Q: The target is a bacterial VOC domain-containing protein: MYLESWQKNYRFMGECHVIGLRHTGIYVKNLEEMIYFYRELFDLKVVVRQQEKGVYTDTIFNERNVDIQVCKLEFKNRTMIELIQFAHTDALPDWSEKIYRCGKMHIAVTVDSAMEIYHKLKERNCVVLSEPCDSPDGKARVFFARDPEGNYLELVEEL
The starting binder is a nanobody, numbered sequentially along its chain: QVQLQESGGGLVQAGGSLRLSCAASGRTSSIFYVGWFRQAPGKEREFVAAIDWRYGRTYDADSVKGRFAISRDNAKNTVYLQMNSLKPEDTAVYYCAAQVDVYETEDPDDYNYWGQGTQVTVSS

Folding the sequences together gives this model.
Amino acid sequence: MYLESWQKNYRFMGECHVIGLRHTGIYVKNLEEMIYFYRELFDLKVVVRQQEKGVYTDTIFNERNVDIQVCKLEFKNRTMIELIQFAHTDALPDWSEKIYRCGKMHIAVTVDSAMEIYHKLKERNCVVLSEPCDSPDGKARVFFARDPEGNYLELVEEL
Amino acid sequence: QVQLQESGGGLVQAGGSLRLSCAASGRTSSIFYVGWFRQAPGKEREFVAAIDWRYGRTYDADSVKGRFAISRDNAKNTVYLQMNSLKPEDTAVYYCAAQVDVYETEDPDDYNYWGQGTQVTVSS
């Protein structure tokens, strides 16, 4: 115990370890609609909802008068999406951005049925880039779509 | 900005059935979920069932699964709770509630608008 504690202390003082991916943040225009979308599409749990403002928030964004509404949505495996709405921006979703543009990101989600999620997205009038397609190695059925504000999603069914 | 009116409560024999109605008015387009909650004397308000206002996914408490069914009539802005195989322990005031800020469906503190409640009494 005491020797292990010493070794832990030396490692901590001399090393920094990344523990894991904490969440993926998405900036949204209409928070309530986007919480509803993700919650219903992926059966996520709302685990945090809060307003954040003040000196701490201004400091971490390096901005003045930051006022955000934040929602964290949790998958069954405890990974999270964080939705953030800034109170003082007129920013609009940018539908002109293509999936292949440098700096553009997507979120990949493993689903039980790619075809079922595809139909749910169509019901919600979301853009889908293709019907679900089987990978050449036969191990996955995949398609891409855009959420209601144009962010890219990759839907993956493992075969 | 949303008003909810329950109806359909009453006295029923154990094993019987009852259908509750919740009529929504006002800014009903702002609703994401409608839920039914119940409160027996001396007990806390308990989740019964909820429905996705727009797409119809339902949520049921374990205590009522298979016996109660929530549904929505889109044309009438009305949500129903069909209660079958009623038991004396289902005796309570039943409340309809609407959620316009999206949270979980099972916590009464997360609902913004509430009806007045309707009494359901199940005799043995």
Where do they meet?

A: The nanobody's three CDR loops cover the target's helix from Glu32 to Glu40, the following stretch through Arg49, and nearby Arg124. Structures and outcomes alike come from computational prediction, not measurement.

Q: The first trial is Arg54→Ile/Tyr55→Lys in CDR2. Both original residues touch the target's Tyr36; Arg54 also pairs with its Glu33, and Tyr55 meets its Arg124. Does this favour binding or disfavour it?

A: It strongly disfavours predicted binding, leaving no reliable pose. Losing a salt bridge and putting lysine near the target's Arg124 could both contribute.

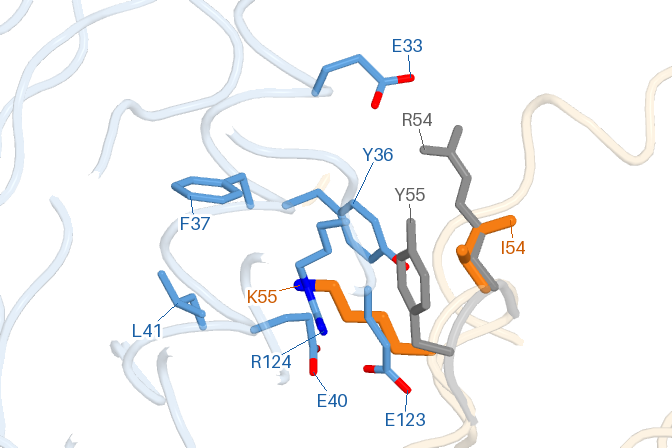
Arg54→Ile/Tyr55→Lys overlaid on the earlier pose near target Glu33, Tyr36 and Arg124, with old side chains gray, new ones orange and target residues blue. Here and below, any dashes link polar atoms that lie close in one sampled model; the description keeps to bonds found in a majority of the models.

Q: In CDR3, Asp101 sits against the target's like-charged Glu32. Val102 touches target Ile35 and Tyr36, its backbone hydrogen-bonding to Glu32 and Arg49. How does binding shift with Asp101→Leu/Val102→Leu?

A: Sharply downward in the prediction, with no dependable placement. Either leucine may be too bulky.

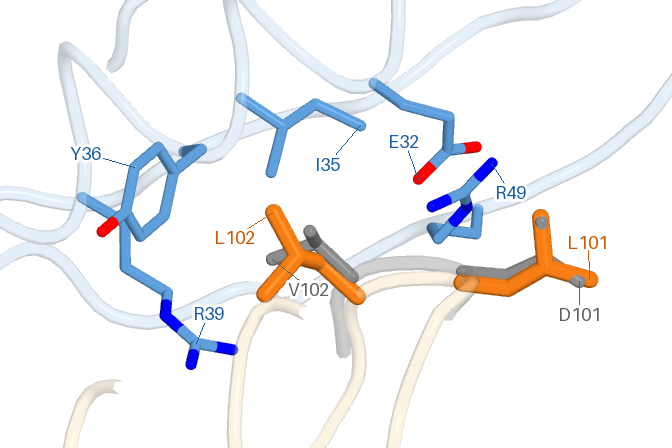
Asp101→Leu/Val102→Leu near target Glu32, Ile35 and Tyr36.

Q: CDR1's Tyr33 rests against target Tyr36 and Glu40 and hydrogen-bonds to Arg39 and Glu40. Is complex formation favoured by Tyr33→Lys?

A: Heavily disfavoured, as modelled, and the docking becomes uncertain. Lysine could pair with Glu40, but probably cannot replace the ring and hydroxyl.

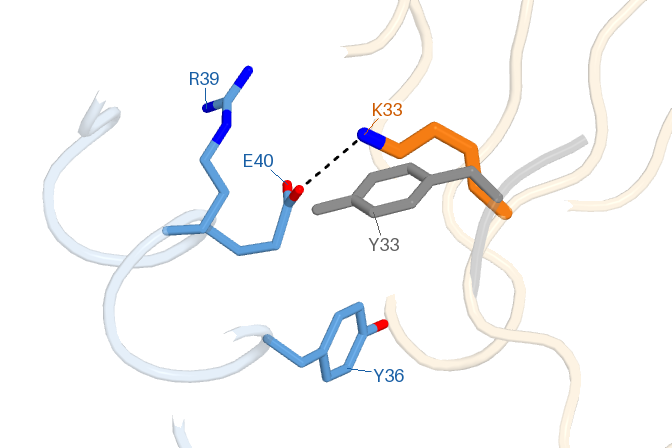
Tyr33→Lys near target Tyr36, Arg39 and Glu40.

Q: CDR1's Phe32 covers target Glu32, Glu33 and Tyr36, while Val102 meets Ile35 and Tyr36. Is Phe32→Ser/Val102→Glu better or worse than the incumbent, the best design so far?

A: Far worse by prediction, with no settled pose. Both replacements remove nonpolar contact, and glutamate may also repel the target's Glu32.

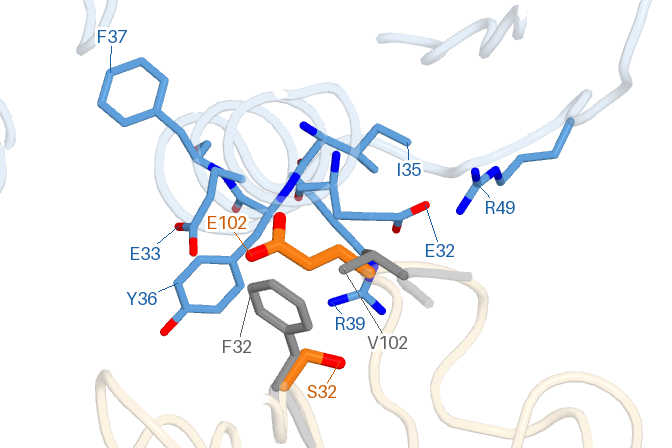
Phe32→Ser/Val102→Glu overlaid on the earlier pose near target Glu32, Ile35 and Tyr36.

Q: Asp101→Ser changes the acid beside the target's Glu32. Does this variant hold on more tightly?

A: The prediction says yes, and it becomes the incumbent. Serine only grazes target Glu32 and Arg49, so the gain probably comes from relieving repulsion or crowding.

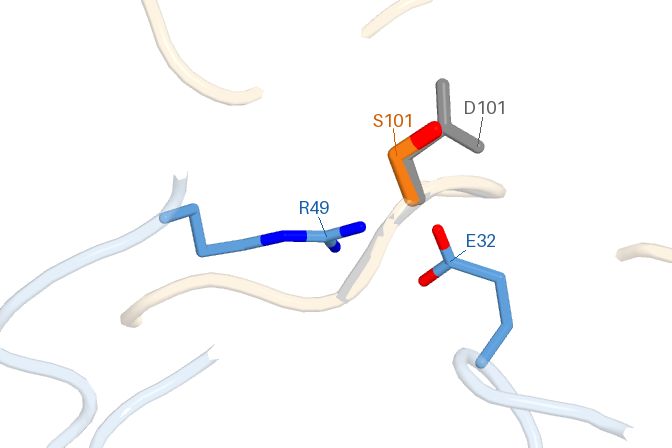
Asp101→Ser near target Glu32 and Arg49.

Q: Does Ser101→Asn, replacing that light contact, favour binding?

A: It disfavours computed binding, although asparagine touches and hydrogen-bonds to the target's Glu32. Since it is neutral, size may matter here as well as charge.

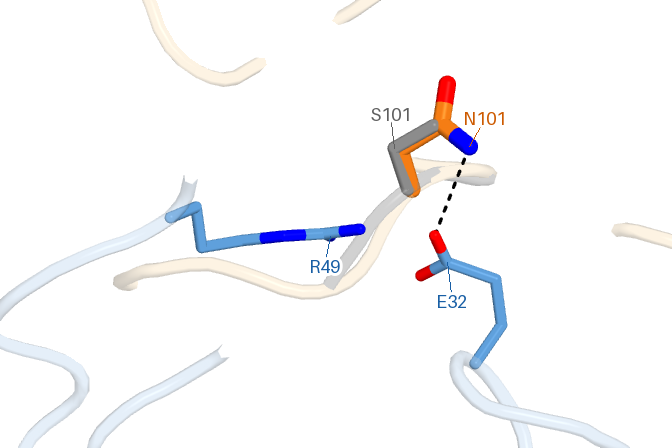
Ser101→Asn near target Glu32 and Arg49.

Q: Phe32 lies on the target helix, and CDR2's Arg57 forms salt bridges with target Glu40 and Asp43. How does binding shift with Phe32→Ile/Arg57→Tyr?

A: Predicted binding falls steeply, and no trustworthy complex emerges. The lost ring, the lost charge or both could be responsible.

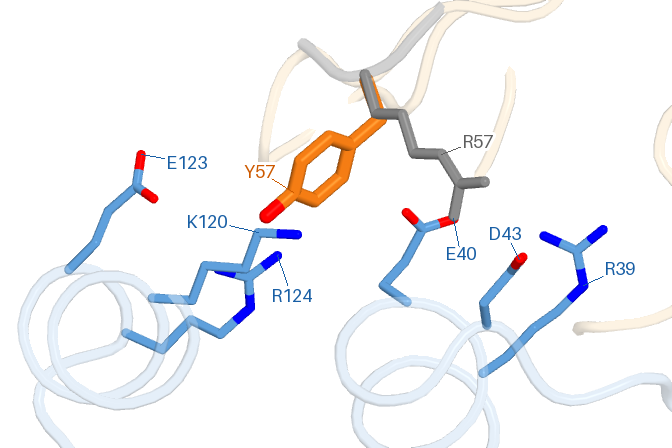
Arg57→Tyr overlaid on the earlier pose near target Glu40 and Asp43.

Q: Arg54 pairs with target Glu33, and CDR2's Tyr59 hydrogen-bonds to target Arg39 and Glu40. Is the complex favoured by Arg54→His/Tyr59→Asp?

A: Strongly disfavoured in the model, which cannot place it reliably. Histidine, short and mostly neutral, probably loses the salt bridge, while aspartate may repel Glu40.

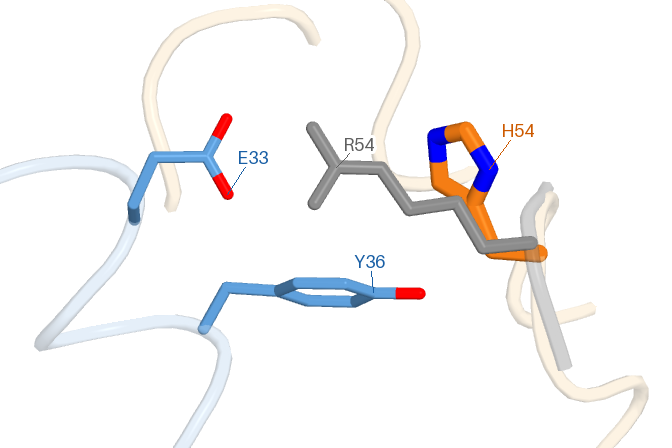
Arg54→His near target Glu33 and Tyr36.

Q: Val102 nestles against target Ile35 and Tyr36. Would Val102→Phe bind better or worse?

A: Much worse, the prediction suggests, with no clear pose. The ring probably does not fit, and may dislodge the backbone hydrogen bonds.

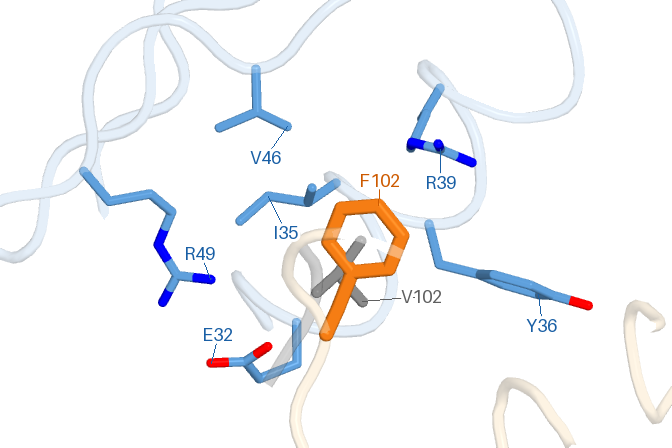
Val102→Phe near target Ile35, Tyr36 and Arg49.

Q: Ser101 skims target Glu32 and Arg49, while CDR3's Asp109 makes no steady target contact. Does Ser101→Asp/Asp109→Ser grip more tightly?

A: No, its modelled grip loosens. Asp101 again abuts Glu32, the likeliest cause, and Ser109 makes no lasting contact. The binder's Tyr103 also loses a backbone hydrogen bond to target Arg39, and its Arg57 nears that same positive residue.

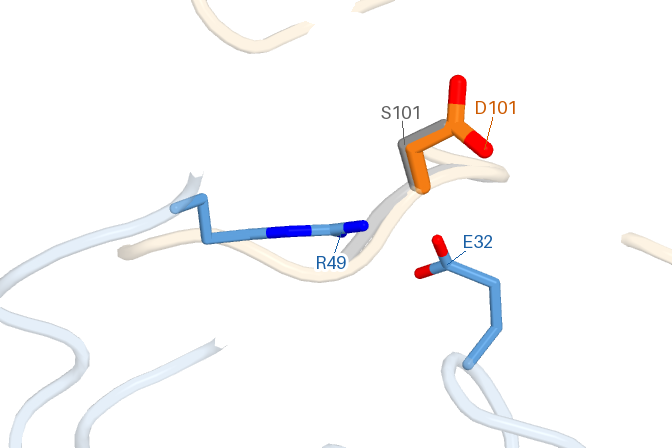
Ser101→Asp near target Glu32 and Arg49.

Q: CDR3's Thr105 only brushes the target's Arg39. Does Thr105→Ser favour binding?

A: It greatly disfavours predicted binding, and the pose becomes unreliable. The contacts don't explain this; perhaps threonine helps shape the loop.

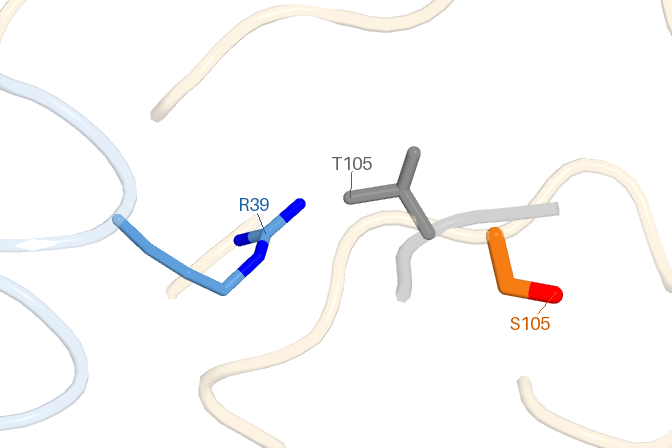
Thr105→Ser near target Arg39.

Q: Tyr33 hydrogen-bonds to target Arg39 and Glu40. CDR3's Tyr103 leans on target Arg49 and bonds to Arg39 through its backbone. How does binding shift with Tyr33→Val/Tyr103→Ile?

A: Far downward as computed, without a credible pose. Losing Tyr33 might suffice, given the lysine result, but isoleucine's share is unknown.

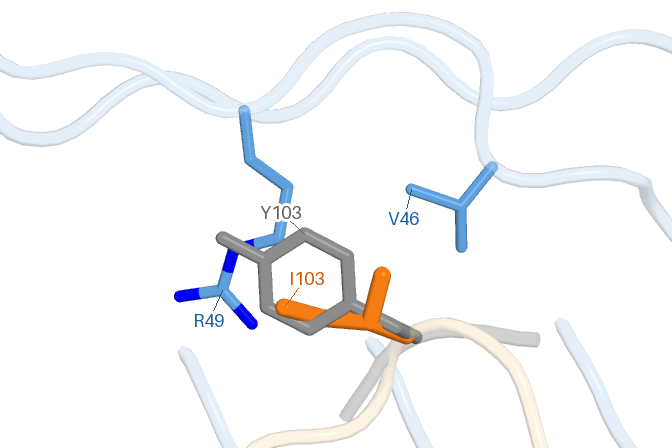
Tyr103→Ile near target Val46 and Arg49.

Q: Is the complex favoured by Tyr103→Ser/Asp109→Ser, changing that ring on target Arg49 and the acid without steady contacts?

A: Favoured in the prediction, and both replacements enter the incumbent. Ser103 gives up the Arg49 contact but keeps the backbone bond to Arg39, so the ring seems dispensable. Ser109 still has no steady partner, and the contacts don't reveal which replacement helps.

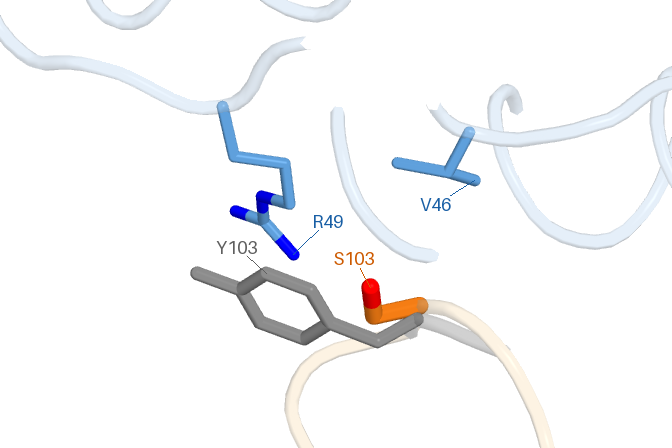
Tyr103→Ser near target Val46 and Arg49.

Q: Tyr59 bonds to target Arg39 and Glu40, and Val102 meets Ile35 and Tyr36. Is Tyr59→Phe/Val102→Ile better or worse than the incumbent?

A: Worse, by prediction. Phe59 loses the hydrogen bonds, retaining only faint contact. Ile102 keeps valine's contacts, but the binder's Glu104 slips off target Lys45. The missing hydroxyl or a nudged CDR3 could explain it.

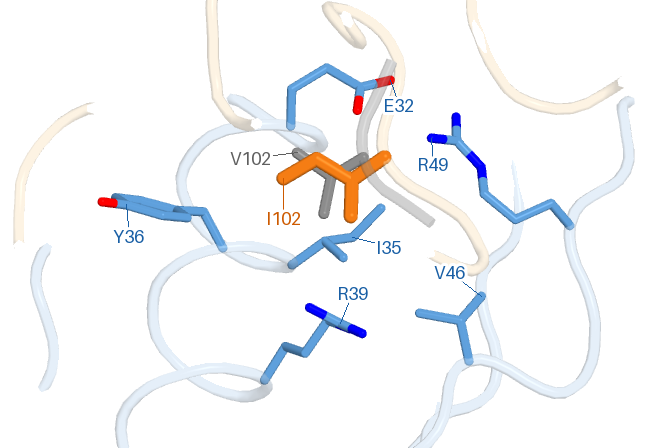
Val102→Ile near target Ile35, Tyr36 and Arg49.

Q: Phe32→Tyr/Tyr59→Phe adds a hydroxyl to the ring on target Glu32, Glu33 and Tyr36, and removes the one bonded to Arg39 and Glu40. Does it hold more tightly?

A: Yes, as modelled, making it the incumbent. Tyr32 keeps its contacts and adds a hydrogen bond to Glu33. Phe59 touches only lightly, and the binder's Arg57 approaches target Arg39. The new bond plausibly helps, though neither replacement is tested alone. Phe59's presence here also casts suspicion on Ile102 in the previous trial.

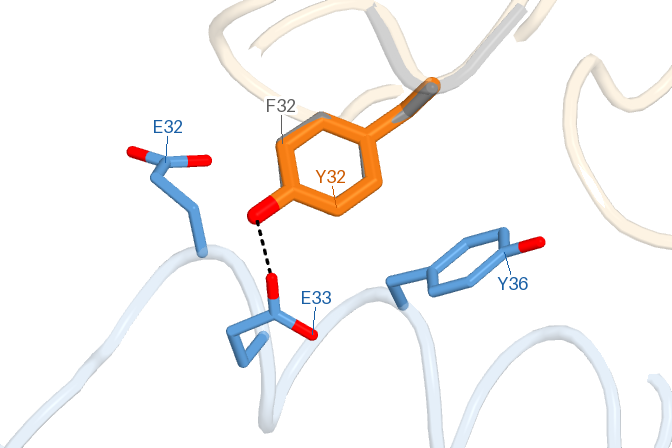
Phe32→Tyr near target Glu32, Glu33 and Tyr36.

Q: CDR2's Asp52 touches and hydrogen-bonds to target Tyr36, but lies near the like-charged Glu40. Does Asp52→Leu favour binding?

A: It strongly disfavours expected binding, with no convincing pose. The polar contact apparently matters more than any repulsion.

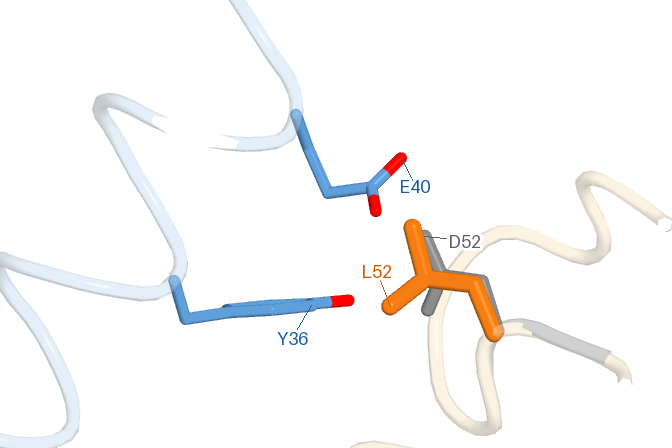
Asp52→Leu overlaid on the earlier pose near target Tyr36 and Glu40.

Q: Tyr55 now touches target Tyr36, Glu123 and Arg124. CDR3's Glu104 pairs with target Arg39, rests on Lys45 and hydrogen-bonds to Val46's backbone. How does binding shift with Tyr55→Phe/Glu104→Asp?

A: Downward, in the prediction. Phe55 keeps its contacts, but Asp104 holds none steadily, and Ser103 loses its backbone bond to Arg39. Aspartate is probably too short.

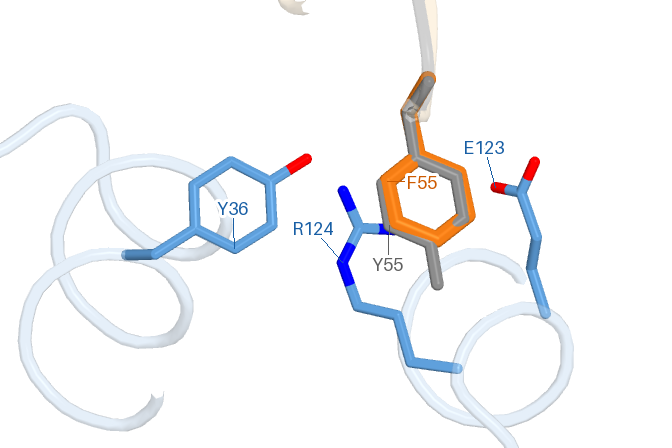
Tyr55→Phe near target Tyr36, Glu123 and Arg124.

Q: Tyr33 hydrogen-bonds to target Arg39 and Glu40, and Asp52 to Tyr36. Is the complex favoured by Tyr33→Ile/Asp52→Ile?

A: Heavily disfavoured as computed, with no dependable docking. Neither isoleucine side chain can supply those bonds, the likely reason.

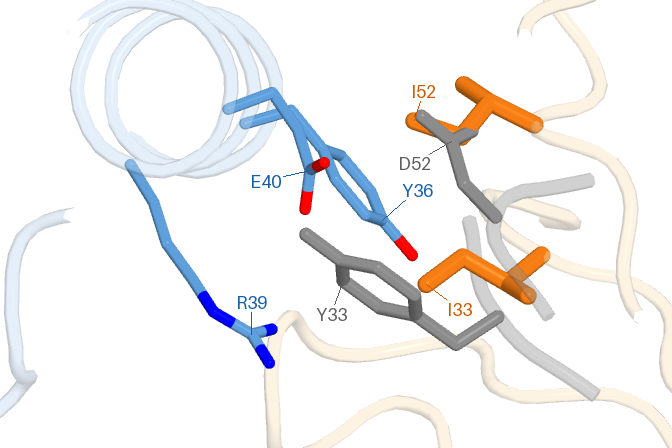
Tyr33→Ile/Asp52→Ile near target Tyr36, Arg39 and Glu40.

Q: Which design is best overall?

A: The one carrying Phe32→Tyr/Tyr59→Phe/Asp101→Ser/Tyr103→Ser/Asp109→Ser, predicted to bind far better than the start, with a confidently modelled interface: QVQLQESGGGLVQAGGSLRLSCAASGRTSSIYYVGWFRQAPGKEREFVAAIDWRYGRTFDADSVKGRFAISRDNAKNTVYLQMNSLKPEDTAVYYCAAQVSVSETEDPSDYNYWGQGTQVTVSS

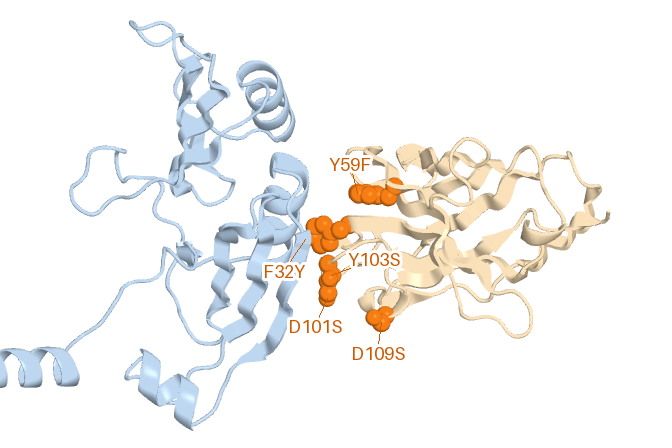
The final complex, target pale blue and binder pale orange, with side chains that differ from the start as orange spheres.

Q: What does this target want from a binder?

A: The predictions favour surrounding the target's Tyr36 with rings at binder positions 32, 33 and 55, a hydrogen-bonding Asp52 and a compact Val102. Tyrosine at 32 and 33 also bonds to the helix's charged side chains. The best design keeps Arg54 for target Glu33, Arg57 for Glu40 and Asp43, and Glu104, long enough to reach Arg39 and Val46, though these three are only ever replaced alongside other residues.

In CDR3, the predictions favour a small, neutral residue at 101 and threonine at 105, and accept serine at 103, whose backbone makes the contact. They discourage an acid at 101 beside the target's Glu32, extra bulk at 102, and giving up Tyr33 or Asp52.